Redesigning a minibinder against a CopG family ribbon-helix-helix protein

The site on this CopG family ribbon-helix-helix protein from Euryarchaeota poses a problem of mixed chemistry. Its helices present nonpolar side chains alongside acidic and basic ones, so a binder has to cover a greasy surface while accommodating charged groups that are costly to take out of water.

Target sequence: MSNTEFGVLVTDELVEELNELTEECVDLQASRSEVVEAILTAYFQSDVDHEARVRELIIRRRKGTL

Starting minibinder, 79 residues: SILDVIDEMLEKYPPPLRIFIEVIKKSVEEAEKGDSKEAKERKKKALRALLTLAKIGILFLPDEEVEKFIKAIEKAIEE

Here is the predicted structure of the unmutated complex.
Amino acid sequence: MSNTEFGVLVTDELVEELNELTEECVDLQASRSEVVEAILTAYFQSDVDHEARVRELIIRRRKGTL
Amino acid sequence: SILDVIDEMLEKYPPPLRIFIEVIKKSVEEAEKGDSKEAKERKKKALRALLTLAKIGILFLPDEEVEKFIKAIEKAIEE
């Protein structure tokens, strides 16, 4: 299995939340990358309509910033 | 109780996230053994991480379930 590195821009608040979650799970010795991968895996394993759910979340985000 | 809320999250969250919820549950249980200011702060820190996991529920749970978890955890942080 190979890993791919790619960059994204997210808010400082989301980065802080990710860091705090990662720190609380130090007993697992999980990296931030592993936490992000677990979140994405949970999402894509779920039964939701992924395109529709992402579209809805993007709309919610844009309304909060507009 | 907050431990009952955590157990409900364990039932409803997909397996990749359950391991994080389990670690946080243990942190809450350990912090609840003490009454010191340090123990209360450790509990609040664990609950803030749990709050982040509750918010992530918007990816795969109905809004009303996510809101229920968020409110219960916020109440526990305030006590």

All structures and binding effects described here are computed rather than measured, and they may be mistaken.

In the starting model, the binder's second helix lies against target Cys25, Leu28 and the stretch from Val35 to Gln45. Its third helix meets target Glu17, Leu21, Glu24, Ile39, Tyr43, Arg53 and Leu57, and its fourth contributes a salt bridge from Asp63 to target Arg60. Each design is made from, and compared with, the best one so far, called the baseline.

The first design, L53S+I56P, changes two residues in the binder's third helix: Leu53, which touches target Leu21, and Ile56, which touches target Ile39. Predicted affinity is far lower, and no reliable bound arrangement emerges. Serine gives up nonpolar surface and proline tends to break helices, so either edit could be responsible.

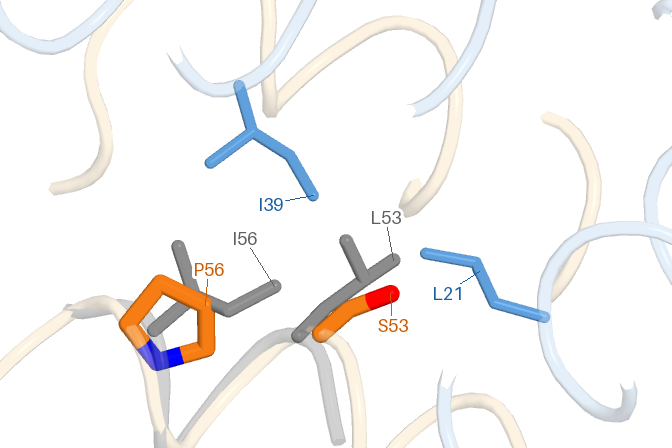
L53S+I56P beside target Leu21 and Ile39, with old side chains in gray, new ones in orange and target residues in blue. Throughout, dashed lines are the polar contacts of just the one model drawn; the text follows the consensus of the predictions, so the two can differ.

S27K replaces a serine in the binder's second helix that hydrogen bonds to target Glu24. This design ranks better and becomes the baseline. The lysine forms a salt bridge with Glu24, rests against it and hydrogen bonds to its backbone. Elsewhere, binder Val23 gains contact with target Cys25 and binder Lys45 with Glu24, while binder Pro16 loses target Gln45. A long, positive side chain probably suits this acidic spot better than a short hydroxyl does.

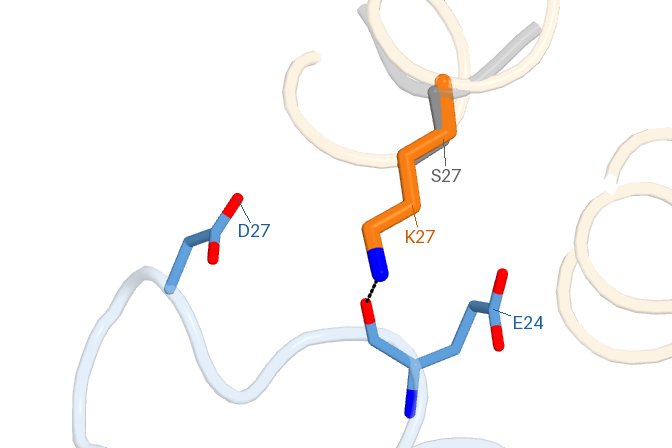
S27K with target Glu24 and Asp27.

Binder Leu59, in the third helix, leans on target Tyr43. With L59P, predicted affinity decreases sharply. The binder can no longer be placed with confidence, so there are no contacts to interpret. Proline lacks leucine's reach and restricts the backbone, and either may disturb this end of the helix.

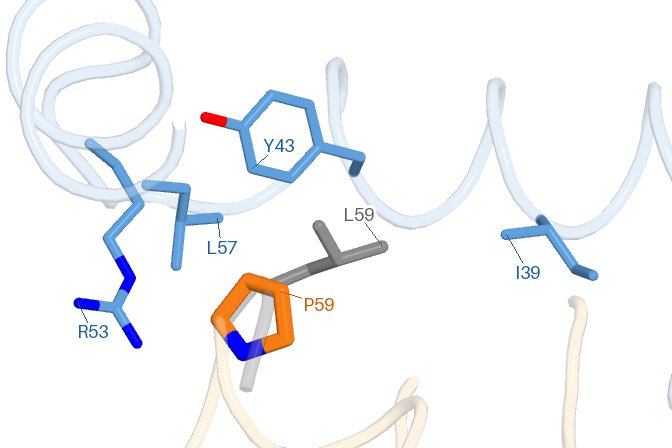
L59P with target Ile39, Tyr43, Arg53 and Leu57.

L53Y puts an aromatic ring in place of the binder leucine that meets target Leu21. The design ranks far worse, again without a trustworthy model of the complex. Tyrosine may be too bulky for the space, or its hydroxyl may be buried without a partner.

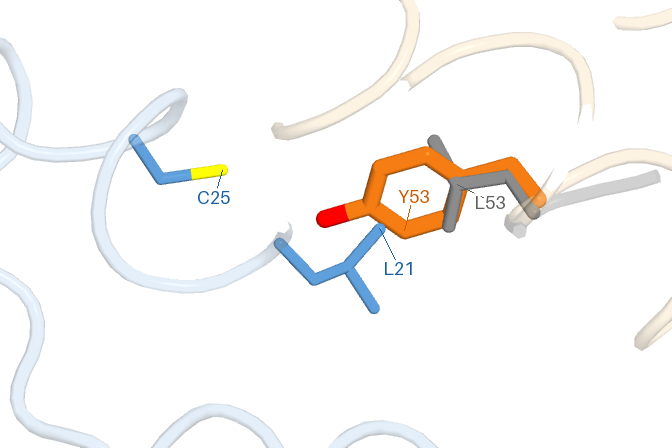
L53Y near target Leu21 and Cys25.

F20Y+A46L alters binder Phe20, which sits among target Cys25, Leu28, Val35 and Ala38, and binder Ala46, which only grazes target Glu24. The pair is predicted to weaken binding. Tyr20 keeps the same neighbors, and Leu46 presses against Glu24. Binder Lys27 shifts its salt bridge from Glu24 to target Asp27, while binder Arg42 pairs with Glu24. The cost could come from a hydroxyl in a nonpolar patch or from leucine displacing Lys27; this design does not separate the two.

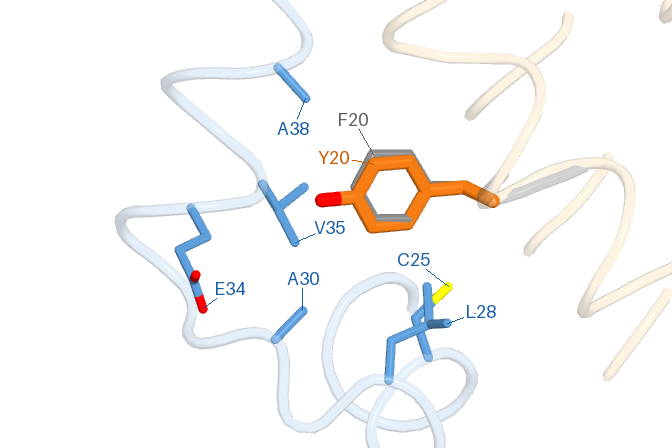
F20Y among target Cys25, Leu28, Ala30, Glu34, Val35 and Ala38.

T52I changes a threonine in the binder's third helix that makes only glancing contact with target Glu17 and Leu21. Predicted affinity increases, and the edit joins S27K in the baseline. Ile52 fits against target Glu17, Glu20 and Leu21. Binder Pro16 also regains target Gln45, while binder Ala49 loses Leu21. Isoleucine is branched like threonine but larger and nonpolar, so it likely covers more of Leu21 and the hydrocarbon stems of the glutamates.

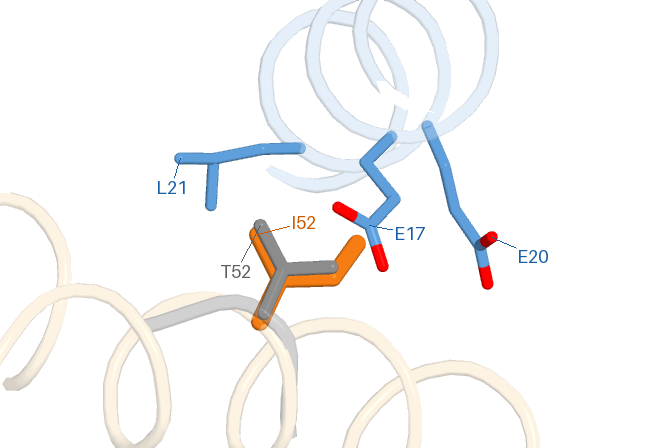
T52I with target Glu17, Glu20 and Leu21.

F20Q swaps the binder ring lying among target Cys25, Leu28, Val35 and Ala38 for an amide. Predicted affinity is much lower. Gln20 retains only Cys25, and binder Val23 and Ile24 both lose their contact with that cysteine. The phenyl ring appears to fill the patch and help seat the surrounding helix, which a flexible polar side chain does poorly.

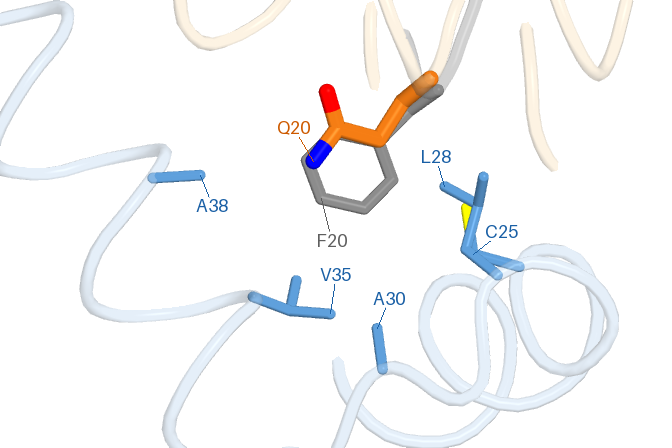
F20Q among target Cys25, Leu28, Ala30, Val35 and Ala38.

In V23R+I56F, the binder residues replaced are Val23, against target Cys25 and Leu28, and Ile56, against target Ile39. This design ranks far worse. Arg23 keeps Leu28 and forms a salt bridge with target Asp27, but neither it nor binder Ile24 touches Cys25. Phe56 still meets Ile39, and binder Asp63 comes close to the like charge of target Glu56. Lost packing at Cys25 or crowding by the new ring could outweigh the added salt bridge, though neither edit is tested alone.

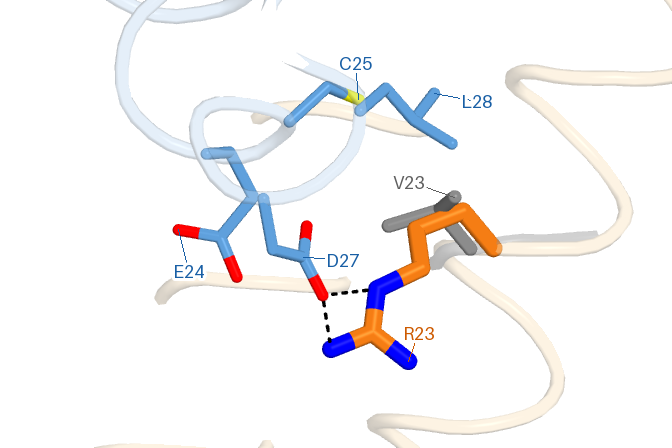
V23R with target Glu24, Cys25, Asp27 and Leu28.

I19E introduces a negative charge where binder Ile19, in the second helix, touches target Leu28. Predicted affinity is essentially unchanged, and the baseline stays. Glu19 still reaches Leu28, which suggests a partly exposed position where the stem makes contact and the charge remains in water.

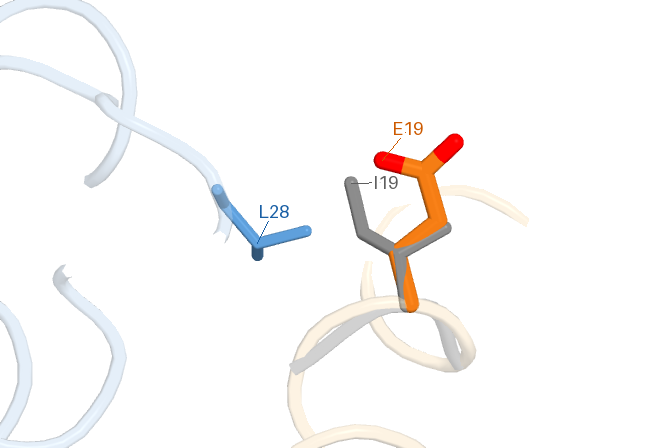
I19E beside target Leu28.

I19P+E79Q replaces the same isoleucine next to target Leu28, along with the binder's last residue, which has no lasting contact with the target. Together the edits are predicted to strengthen binding, and both enter the baseline. Pro19 keeps the Leu28 contact and Gln79 gains none, so the contacts do not explain the gain. Proline is often tolerated near the start of a helix and might stiffen this one, but its effect cannot be separated from that of removing the terminal glutamate's charge.

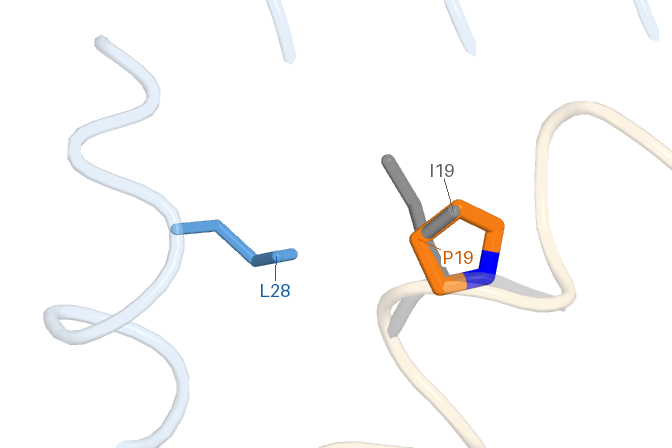
I19P beside target Leu28.

L59I moves the branch point of the binder side chain that rests on target Tyr43. The design ranks about level with the baseline and is not carried forward. Ile59 maintains the Tyr43 contact, so an aliphatic residue of this size seems to serve in either shape.

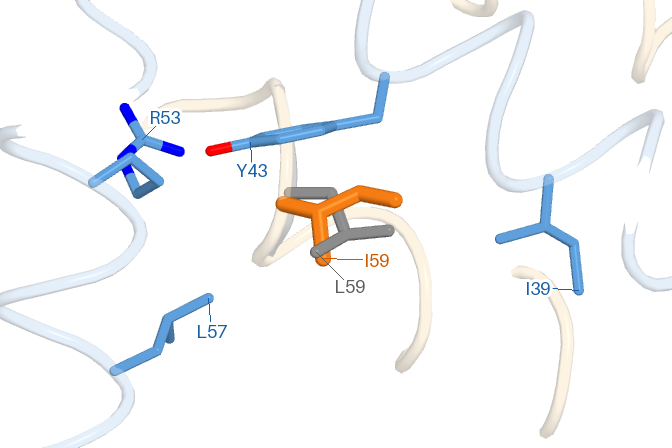
L59I with target Ile39, Tyr43, Arg53 and Leu57.

K55L replaces the lysine in the binder's third helix that forms a salt bridge with target Glu17. Predicted affinity decreases. Leu55 finds no consistent partner, although binder Ile24 picks up a contact with target Glu24. The missing charge pair is the likeliest cause.

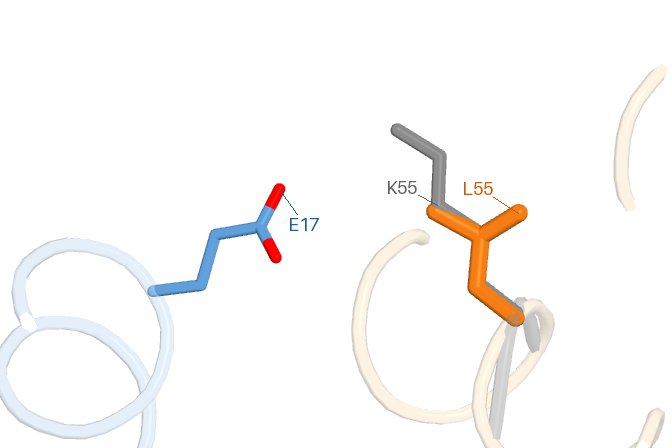
K55L near target Glu17.

L53A shortens the binder side chain that contacts target Leu21, and the design ranks worse. Ala53 makes no stable contact with the target, binder Leu17 loses target Ala38, and binder Asp63 gains a salt bridge with target Arg53. Taken with the tyrosine result, this suggests a space that leucine fills and that accommodates neither a much smaller nor a much larger residue well.

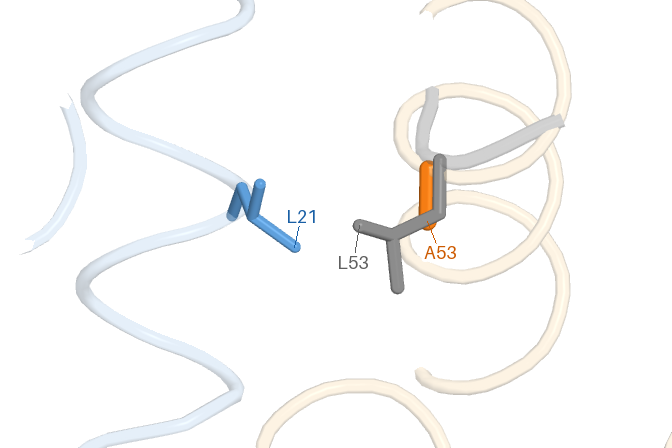
L53A near target Leu21.

I52T+L53I restores threonine at binder position 52, where isoleucine covers target Glu17, Glu20 and Leu21, and reshapes the neighboring leucine, also on Leu21. Predicted affinity is far lower. Both new residues touch Leu21, but Thr52 no longer covers the glutamates. Binder Lys55 loses its salt bridge with Glu17 and binder Leu17 loses target Ala38, while binder Phe60 gains target Ala42 and Tyr43. Undoing T52I plausibly explains part of the loss, and the different branching at position 53 may add to it.

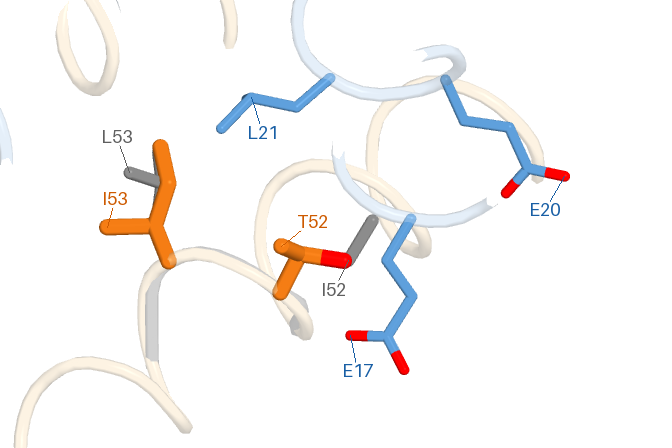
I52T+L53I with target Glu17, Glu20 and Leu21.

Binder Pro14 lies in the loop before the second helix and touches target Ala42. P14F is predicted to weaken binding greatly. Phe14 keeps Ala42 and extends to target Gln45 and Ser46, while binder Leu17 loses target Ala38. The wider reach may come at the expense of a loop shape that proline holds, or the ring may push the adjoining helix out of place.

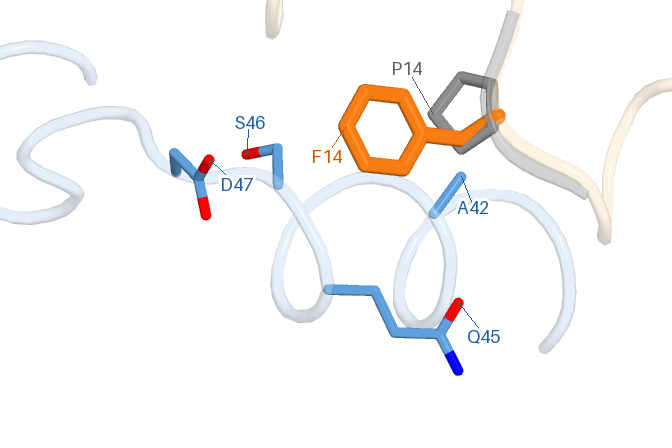
P14F with target Ala42, Gln45, Ser46 and Asp47.

K55R exchanges the binder lysine paired with target Glu17 for arginine. There is no appreciable change in predicted affinity, and lysine stays in the baseline. Arg55 forms the same salt bridge, implying that positive charge matters here more than the group carrying it.

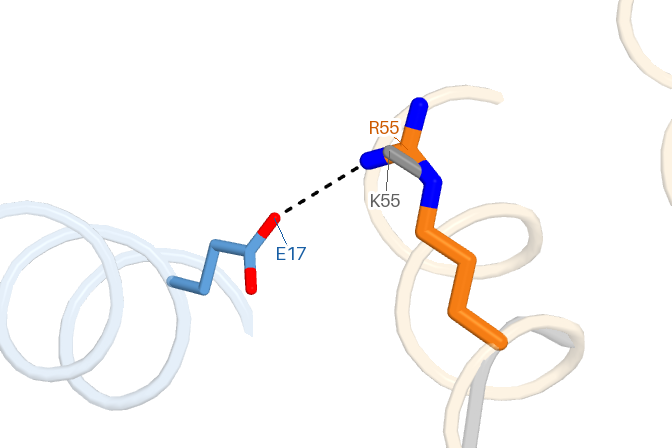
K55R near target Glu17.

L59F places a ring where binder Leu59 meets target Tyr43. This design ranks much worse. Phe59 touches Tyr43 and target Leu57 and has a backbone hydrogen bond with target Arg53, so the contacts alone do not account for the drop. Since isoleucine is tolerated, the larger, rigid ring may fit only with strain.

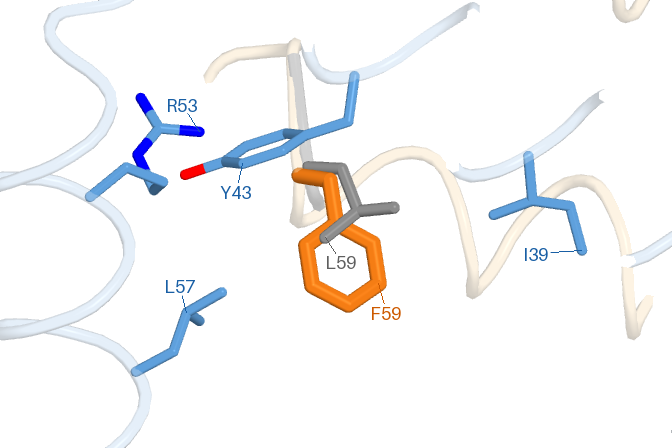
L59F with target Ile39, Tyr43, Arg53 and Leu57.

K55I substitutes a branched nonpolar residue for the binder's salt bridge partner of target Glu17. Predicted affinity is lower. Like leucine at this position, Ile55 has no persistent target contact, which supports the inference that the charge pair is what counts.

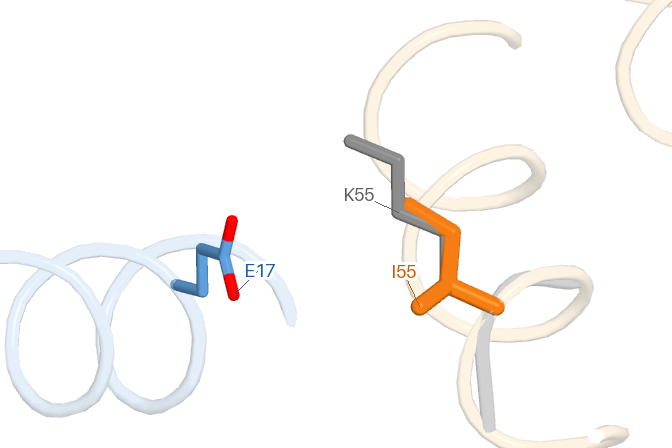
K55I near target Glu17.

The best design overall carries S27K+T52I+I19P+E79Q. It ranks far better than the starting design, and its interface is modelled with confidence.

Final sequence: SILDVIDEMLEKYPPPLRPFIEVIKKKVEEAEKGDSKEAKERKKKALRALLILAKIGILFLPDEEVEKFIKAIEKAIEQ

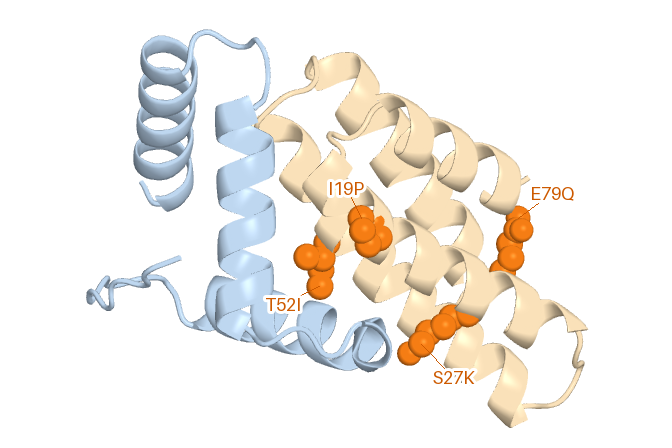
The final complex, with the target in pale blue, the binder in pale orange and side chains that differ from the start as orange spheres.

The predictions favor a closely fitted nonpolar core with positive charges beside it. On the binder's second helix, that means phenylalanine at position 20 for the patch formed by target Cys25, Leu28, Ala30, Val35 and Ala38. Binder Val23 and Ile24 support it at Cys25, while binder Pro14, Pro16 and Leu17 cover the area around target Ala42. Binder position 19 is permissive, with proline favored in combination with Gln79. On the third helix, the preferred residues are isoleucine at 52 and leucine at 53 against target Leu21, and leucine or isoleucine at 59 against target Tyr43. Binder Ile56 covers target Ile39, though its role is never tested alone. For the acidic edge, the predictions favor lysine at binder position 27 facing target Glu24, and lysine or arginine at 55 facing target Glu17.

They argue against glutamine at binder position 20, aromatic rings at 14, 53 or 59, alanine at 53, proline at 59 and nonpolar replacements at 55. Additional contacts alone are a poor guide on this target, where higher predicted affinity seems to depend on matching the size and charge of each side chain to its place.